Q: What surface does the nanobody cover on this target, a MoaD family protein from Candidatus Thorarchaeota?

Target sequence: MTEVFVKLMNKGLKHAEHNKFAFETSENATVRDLINELHEEYRERFEVYLEDKEKRVLRRDTVVIVNGMNMVARKGEKTKLSKGDLIVFMIAAVGG

Starting nanobody: DVQLVESGGGLVQPGGSLRLSCAASGFTFSSYTMGWFRQAPGKEREFIGAIGKSGRATFYAVSVKGRFTISRDNSKNTLYLQMNSLRPEDTAVYYCAAIPPDDDLEPSSVDYWGQGTLVTVSS

Predicted complex (target, then binder):
């Protein structure tokens, strides 16, 4: 297991720190693996980022940032994760 | 039917440690997010932290981050709270909580509460 940190920006908890948590992902996990594992763990809480919950397809306006860089600027969902990485999920604002 | 029974509370000096346990029965423990809350005299119940149903995800309140560790053993239907570097302000009744995995980590989302265990941190 590899520890990463996850922040789910569009979850309506009272404090921003409630949207950020430590997560034990599989060894050599990619963003795709993390998406699958987070959906298994949270179900409906994570489904706000998905347009297809059976195939776990992200919505077009879901943005995934890995250590401050949008995953599409790297290998997209095939981007590999390392211990201590911060992965942020958010829904893009209107017009963005 | 459903029971959450906390144990391990007691009196401890500042800087000390305690380990709380919460034994669960009467529901499918492994299908729930489990949480710890506490309530000091005259104050509202405060969220401390939670652990996802598989044990892979953990959350902590800022006031306890780095000092408290939540774990669970789904084979024993038991939730744990390891409390280190205890301070007088940690004095409270500590409650185990079962929260549906689709719900927020708030008292209003809790399906089942334990009866609580008293932790007193005093010099």
């Amino acid at each position: 297991m590899t520890e990463v940190f996850v922040k789910l920006m569009n979850k309506g908890l009272k404090h921003a720190e409630h949207n950020k948590f430590a997560f034990e992902t599989s060894e050599n996990a990619t963003v795709r693996d993390l998406i699958n594992e987070l959906h298994e763990e949270y179900r409906e809480r994570f489904e706000v980022y998905l347009e297809d919950k059976e195939k776990r397809v992200l919505r077009r306006d879901t943005v995934v940032i890995v250590n401050g860089m949008n995953m599409v600027a790297r290998k997209g969902e095939k981007t590999k994760l390392s211990k201590g990485d911060l992965i942020v999920f958010m829904i893009a604002a209107v017009g963005g | 039917d459903v029971q959450l029974v906390e144990s391990g509370g007691g009196l401890v000096q500042p800087g000390g440690s305690l380990r709380l346990s919460c034994a669960a029965s009467g529901f499918t423990f492994s299908s729930y997010t489990m949480g710890w809350f506490r309530q000091a005299p005259g104050k509202e119940r405060e969220f401390i932290g939670a652990i996802g149903k598989s044990g892979r995800a953990t959350f902590y309140a800022v006031s306890v981050k780095g000092r408290f560790t939540i774990s669970r053993d789904n084979s024993k239907n038991t939730l744990y709270l390891q409390m280190n570097s205890l301070r007088p302000e940690d004095t409270a009744v500590y409650y185990c909580a079962a929260i549906p995995p689709d719900d927020d980590l708030e008292p209003s989302s809790v399906d089942y509460w334990g009866q609580g265990t008293l932790v007193t941190v005093s010099s």

A: It covers a strand, Phe21 to Glu24, and an acidic helix carrying Glu37, Glu40 and Glu41, with His18 to one side. The binder's CDR2 loop makes most of the starting contacts. All structures and binding outcomes here come from computational prediction, and none is measured. Residues are numbered sequentially along each chain, not by an antibody scheme.

Q: Each round changes the parent sequence, meaning the best design so far. What happens with Arg56→Pro/Asp103→Trp, in CDR2 and CDR3 respectively?

A: Computed binding goes down. Binder Arg56 lies against target Met1, Phe23 and Glu24, forms a salt bridge with Glu37, and hydrogen-bonds backbone to backbone with Glu24. Binder Asp103 only grazes target Arg45. The variant cannot be placed reliably. Proline lacks both the charge and a backbone NH, which could matter, but this round cannot separate the swaps.

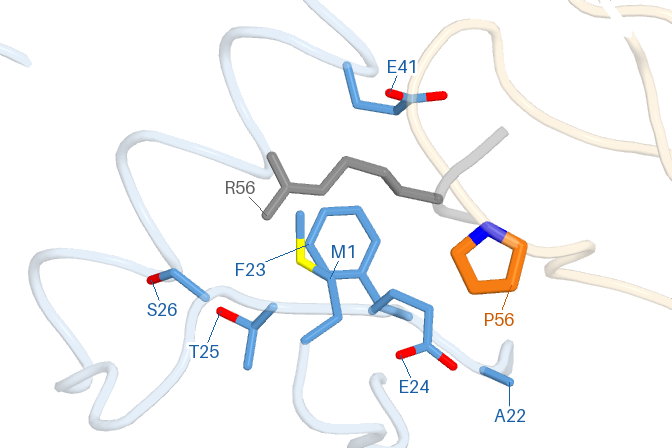
Arg56→Pro laid onto the earlier pose near target Met1, Phe23 and Glu24, with the old side chain gray, the new one orange and target residues blue. Dashes in these pictures mark polar contacts in a single prediction; a bond that most other predictions lack is treated as absent in the text.

Q: What about Ser54→Asp in CDR2?

A: It is predicted to be damaging. Ser54 hydrogen-bonds to target Glu41 through both backbone and side chain, and with aspartate no dependable complex emerges. Replacing a hydroxyl donor with a negative charge beside that glutamate probably causes repulsion.

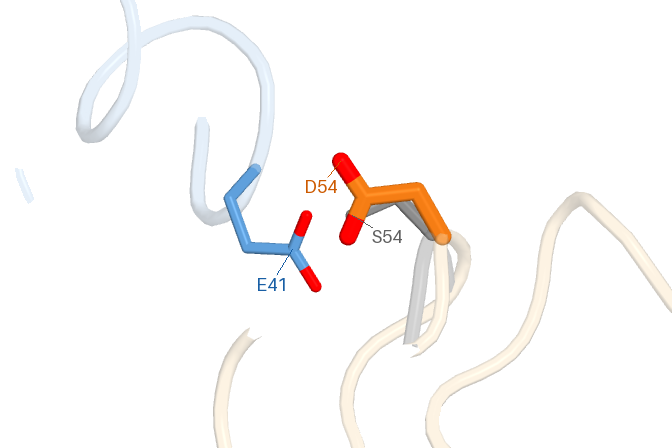
Ser54→Asp laid onto the earlier pose beside target Glu41.

Q: How does Arg56→Gly fare?

A: Predicted binding is weaker, and the binder's placement becomes uncertain. Glycine can still make backbone hydrogen bonds, but has nothing to lay against target Phe23 or pair with Glu37. That suggests the arginine side chain itself matters, although extra loop flexibility may contribute.

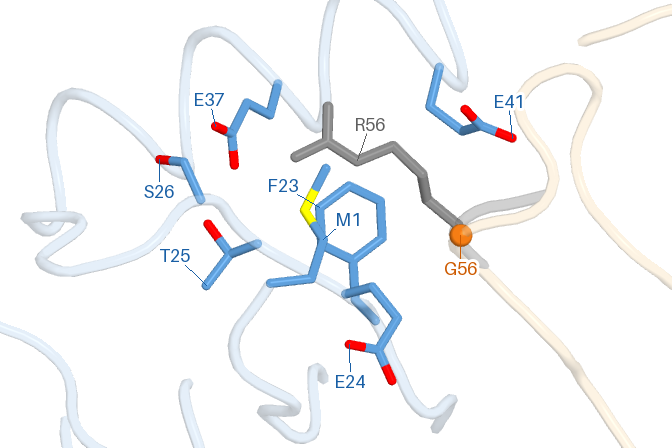
Arg56→Gly overlaid on the earlier pose, with target Phe23, Glu24 and Glu37.

Q: And Asp103→Trp by itself?

A: Computed binding goes up, and this becomes the parent sequence. Where aspartate hardly reaches target Arg45, tryptophan rests against it. A broad aromatic ring suits arginine's flat, charged end, which may explain the gain. It also points to Pro56 as the liability in the first round.

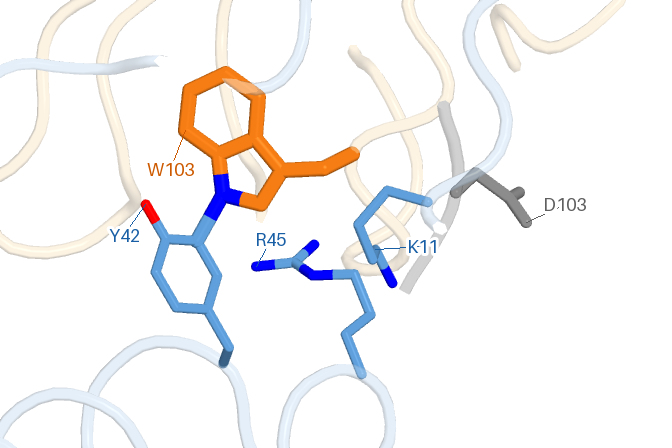
Asp103→Trp near target Lys11, Tyr42 and Arg45, with the old binder laid onto the new pose.

Q: Next door in CDR3, what does Asp104→Glu do?

A: The swap is predicted to be tolerated, with no clear change, and is not kept. Asp104 just brushes target Gly12, while glutamate finds no consistent partner. The same charge on a longer side chain seems to add little in this setting.

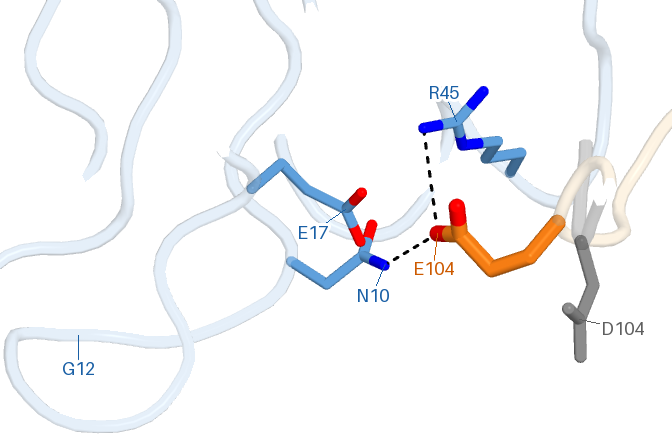
Asp104→Glu with target Asn10, Gly12, Glu17 and Arg45.

Q: Back in CDR2, what comes of Thr58→Leu?

A: Predicted binding weakens. Thr58 pairs its backbone with that of target Ala22, and the leucine variant has no well-defined binding position. A backbone bond does not directly explain a side-chain preference, but small, polar threonine may suit this strand edge better than a hydrophobic residue.

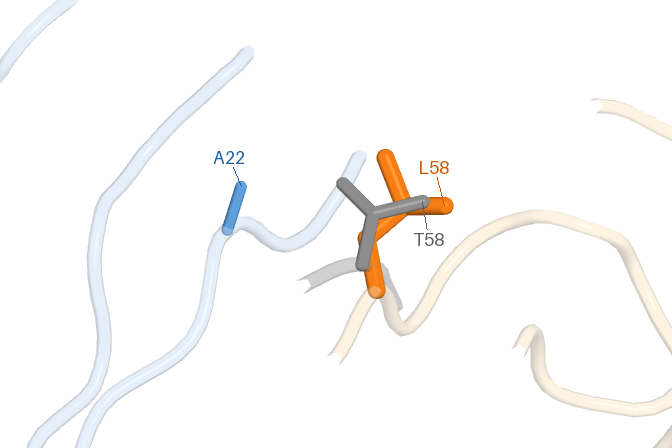
Thr58→Leu beside target Ala22.

Q: What is the effect of Trp103→Glu?

A: Computed binding drops, so tryptophan stays. The ring's contact with target Arg45 disappears, and glutamate makes no lasting contact despite its complementary charge. With both acidic residues behind tryptophan, this position appears to favor a large aromatic surface over a negative charge.

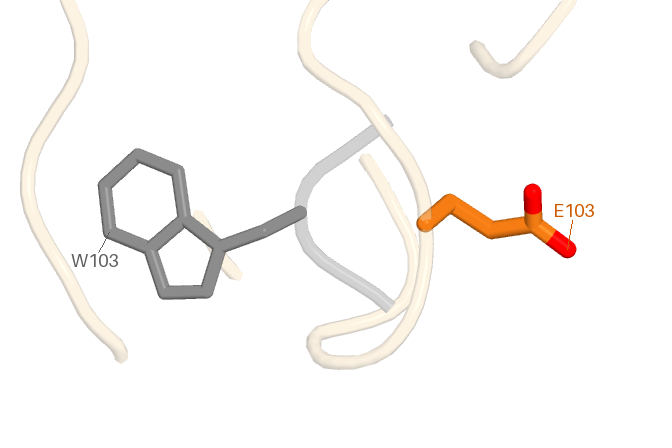
Trp103→Glu, with the old binder laid onto the new pose.

Q: How does the pair Gly52→Ala/Asp104→Pro turn out?

A: Together they are predicted to be damaging. In the parent sequence, CDR2's Gly52 lightly touches target Glu41 and CDR3's Asp104 skims target Gly12. The variant yields no trustworthy arrangement. An added methyl could crowd CDR2, or proline could constrain CDR3, and neither can be singled out.

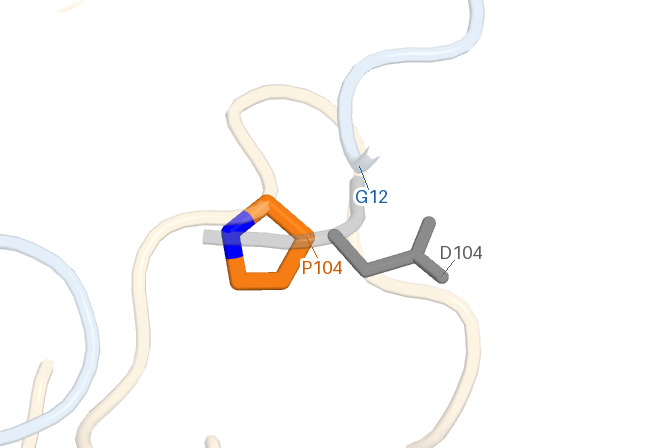
Asp104→Pro near target Gly12.

Q: What does Leu105→Asp do in CDR3?

A: Predicted binding is about the same, and the parent sequence stands. A faint contact with target His18 gives way to an equally faint one with Asn19. Since such different side chains perform alike, leucine probably contributes little directly at this stage.

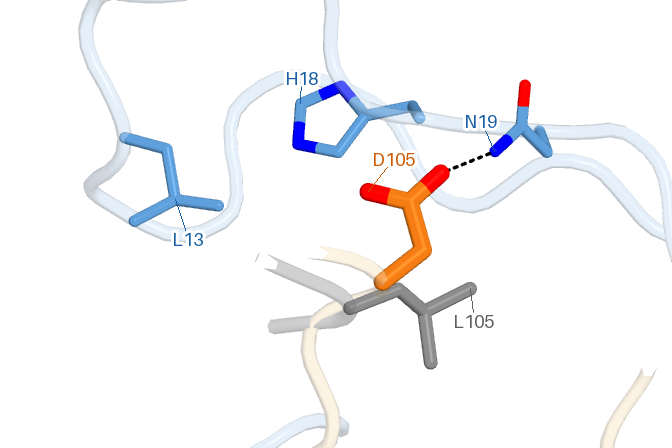
Leu105→Asp with target Leu13, His18 and Asn19.

Q: And Gly52→Asn, with nothing else changed?

A: Computed binding falls sharply. Glycine sits at the edge of contact with target Glu41, and asparagine leaves the complex poorly defined. There may be no room for a side chain here, or the loop may need glycine's backbone freedom. Either reading also fits the alanine-containing pair.

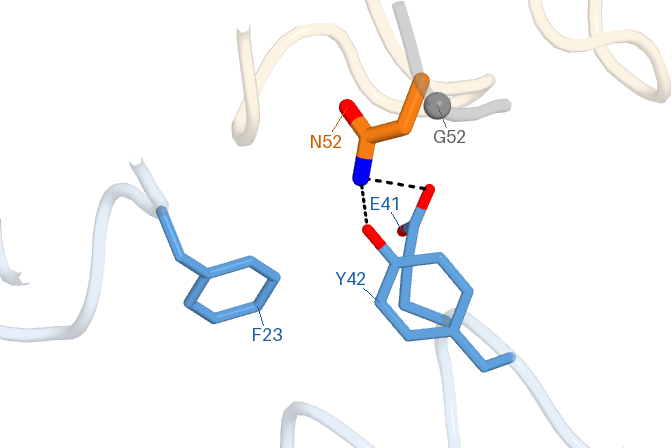
Gly52→Asn among target Phe23, Glu41 and Tyr42.

Q: What follows from Asp102→Gly in CDR3?

A: It is predicted to be severely damaging. In the current parent sequence Asp102 lies against target Arg45, and with glycine the binder has no reliable placement. Losing an acidic side chain beside that arginine, loosening the loop next to Trp103, or both could be responsible.

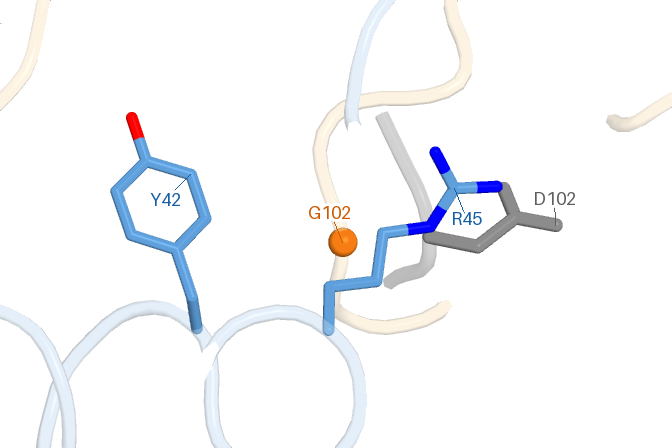
Asp102→Gly near target Tyr42 and Arg45.

Q: What about Phe59→Leu/Asp104→Glu, across CDR2 and CDR3?

A: The pair is predicted to be advantageous, and both swaps enter the parent sequence. Phe59 contacts target Glu17, His18 and Phe21, whereas the smaller leucine keeps only His18. Position 104 moves from brushing target Gly12 to resting against Lys14, a suitable neighbor for an acid. Glu104 alone makes no clear difference, so the gain probably comes from Leu59 or from the combination.

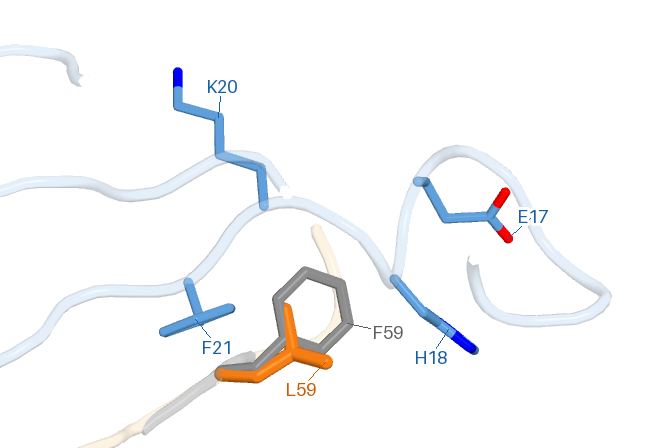
Phe59→Leu with target Glu17, His18, Lys20 and Phe21.

Q: Further along CDR3, how does Glu106→Arg do?

A: Predicted binding is weaker. Glu106 sits against target His15 and hydrogen-bonds to it, while arginine scarcely reaches that residue. The lost bond may matter, or a long, positive side chain may be unwelcome near target Lys14.

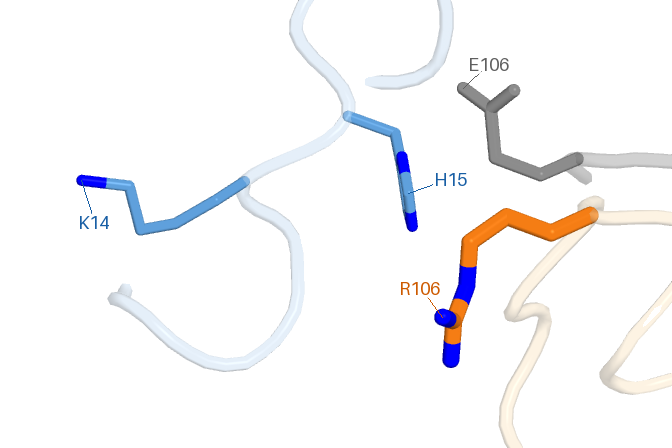
Glu106→Arg beside target Lys14 and His15.

Q: What happens with Ala57→Ile in CDR2?

A: Computed binding goes down steeply. Alanine nestles against target Phe21 and Phe23, and the isoleucine variant has no convincing fit. Although those rings offer a hydrophobic surface, the space probably accommodates a methyl group much better than a bulky branched chain.

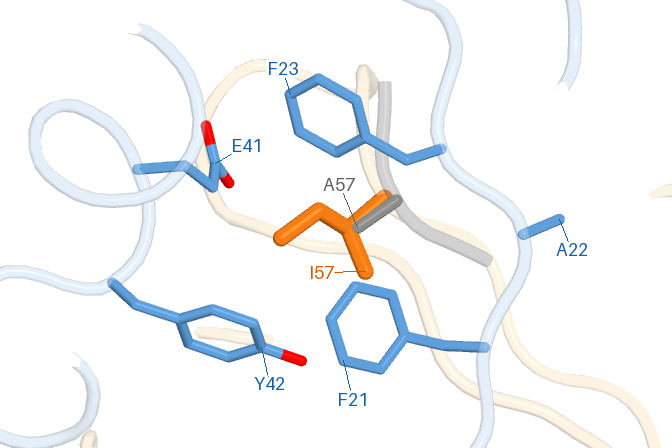
Ala57→Ile among target Phe21, Phe23, Glu41 and Tyr42.

Q: And Leu105→Ile?

A: Predicted binding is much stronger, making this the new parent sequence. Leu105 by now leans on target His18, yet isoleucine holds no steady contact. Elsewhere, binder Leu59 gains contact with target Phe21, binder Pro101 with target Tyr42, and binder Asp102 with target Arg45. Binder Glu106 stops resting on target His15, so that contact seems dispensable. Branching closer to the backbone may reshape CDR3 and seat its neighbors better.

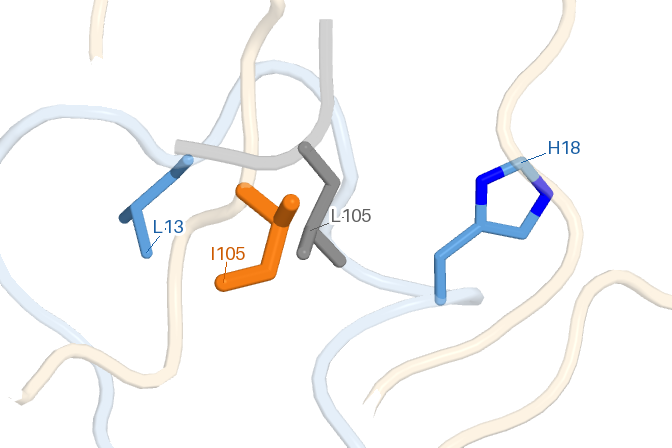
Leu105→Ile near target Leu13 and His18.

Q: What is the result of Arg56→Asp/Thr58→Val?

A: This pair is predicted to be highly damaging, and no clear binding arrangement remains. Arg56 forms the salt bridge with target Glu37 and bonds to the Glu24 backbone, so aspartate would put an acid among acids. Valine keeps threonine's shape but removes its hydroxyl beside target Ala22. Both could contribute, and their shares are unknown.

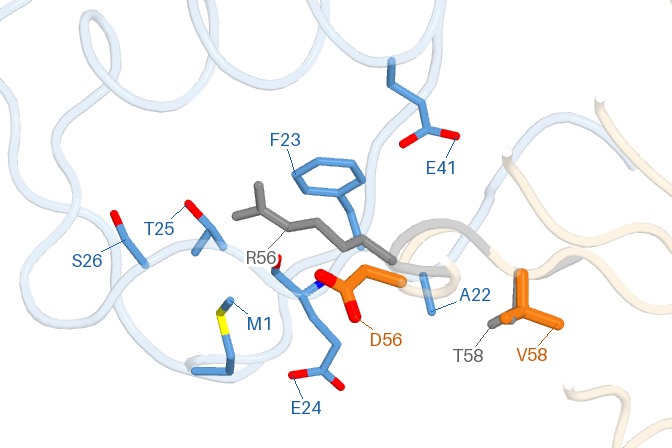
Arg56→Asp/Thr58→Val laid onto the earlier pose, with target Ala22, Phe23 and Glu24.

Q: How about Lys53→Tyr in CDR2?

A: Predicted binding is far weaker. Tyrosine keeps lysine's contacts with target Glu41 and reaches Arg43, but loses the hydrogen bond to the Glu40 backbone. Binder Ala57 gains target Glu41 and Tyr42, and binder Glu104 gains target Lys14. However, binder Pro101 leaves target Tyr42, and binder Asp102 loses its packing and salt bridge with target Arg45. The ring may shift the binder at CDR3's expense.

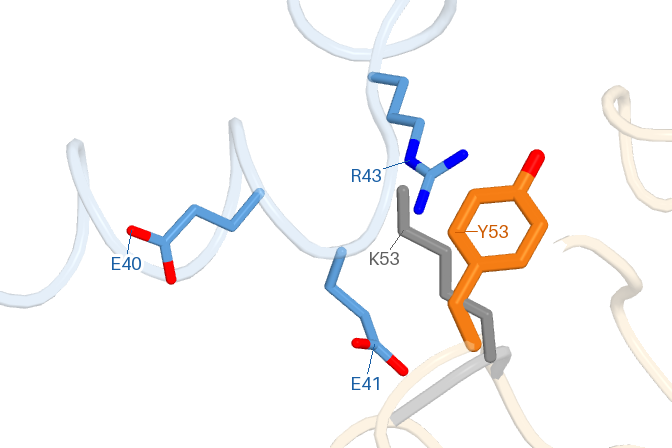
Lys53→Tyr with target Glu40, Glu41 and Arg43.

Q: What does Lys53→Gln/Glu106→His give?

A: Computed binding declines. Glutamine also retains target Glu41 while losing the bond to the Glu40 backbone, and neither residue at binder position 106 has a stable partner. Lysine's reach and charge plausibly suit this acidic helix end, although an indirect effect of His106 cannot be excluded.

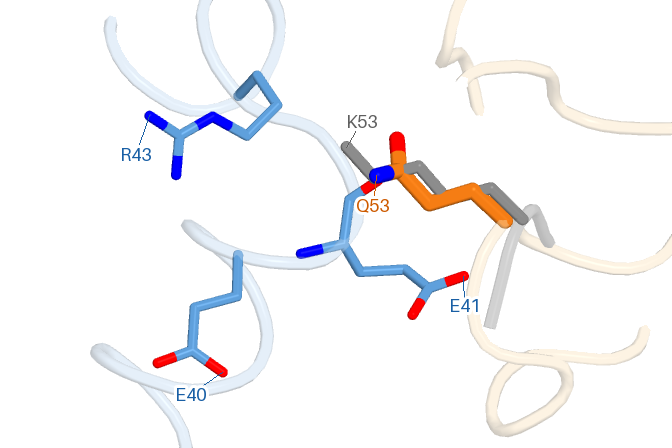
Lys53→Gln beside target Glu40, Glu41 and Arg43.

Q: And Thr58→Trp?

A: The swap is predicted to be very damaging. Tryptophan preserves the backbone bond with target Ala22 and adds packing against Glu3, Ala22 and Glu24. Meanwhile, binder Pro101 loses target Tyr42, and binder Trp103 loses both its packing and its hydrogen bond with target Leu8. Bulk at the strand edge seems to unseat CDR3, so more local contact need not make a better interface.

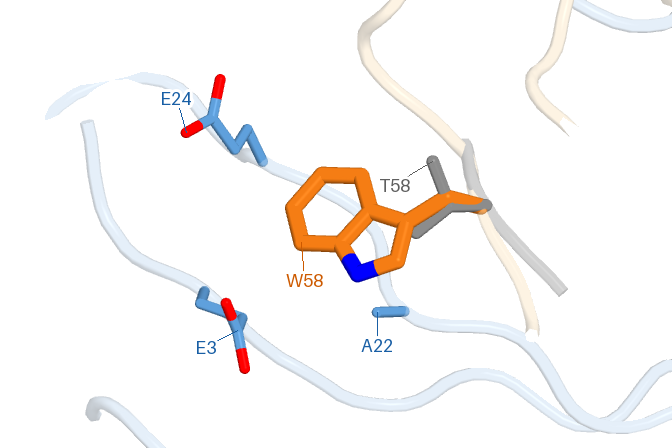
Thr58→Trp with target Glu3, Ala22 and Glu24.

Q: Which design comes out best overall?

A: The one carrying Phe59→Leu/Asp103→Trp/Asp104→Glu/Leu105→Ile. Its predicted binding is much stronger than that of the starting nanobody, and its interface is modelled with confidence.

Its sequence: DVQLVESGGGLVQPGGSLRLSCAASGFTFSSYTMGWFRQAPGKEREFIGAIGKSGRATLYAVSVKGRFTISRDNSKNTLYLQMNSLRPEDTAVYYCAAIPPDWEIEPSSVDYWGQGTLVTVSS

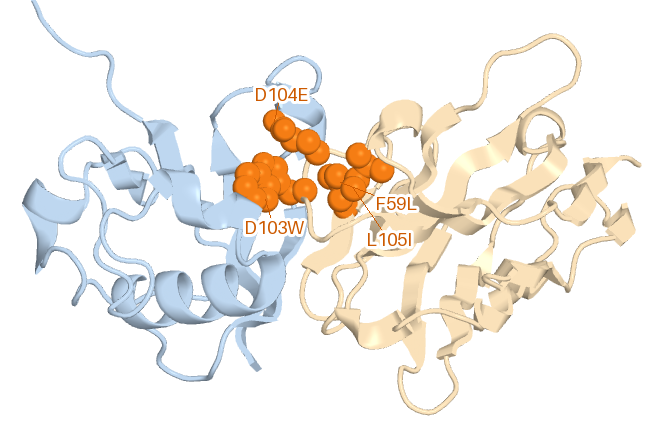
The whole final complex, with the target pale blue, the binder pale orange and side chains that differ from the start as orange spheres.

Q: What does this target want from a binder?

A: The predictions favor a CDR2 that pairs with the target's strand and complements its acidic helix. That means a long, positive Lys53 reaching the backbone of target Glu40, a small hydrogen-bond donor at Ser54 for target Glu41, and Arg56 for the salt bridge with target Glu37. The backbones of binder Arg56 and Thr58 pair with target Glu24 and Ala22. Small Ala57 fits against target Phe21 and Phe23, and hydrophobic Leu59 meets target Asn19 and Phe21.

In CDR3, they favor a large aromatic residue flanked by acids. In the best design, Trp103 lies against target Leu8, Phe21, Tyr42, Arg45 and Phe46 and hydrogen-bonds to the Leu8 backbone. Binder Asp102 and Glu104 both form salt bridges with target Arg45, while binder Pro101 rests on target Tyr42. Isoleucine is preferred at position 105, apparently for its effect on loop shape.

On the binder, the predictions argue against enlarging Gly52 or Ala57, placing acids at 54 or 56, and replacing Thr58 with a bulky hydrophobic residue. They also disfavor giving up the basic side chains at 53 and 56, trimming Asp102 to glycine, trading Trp103 for an acid, or putting arginine at 106.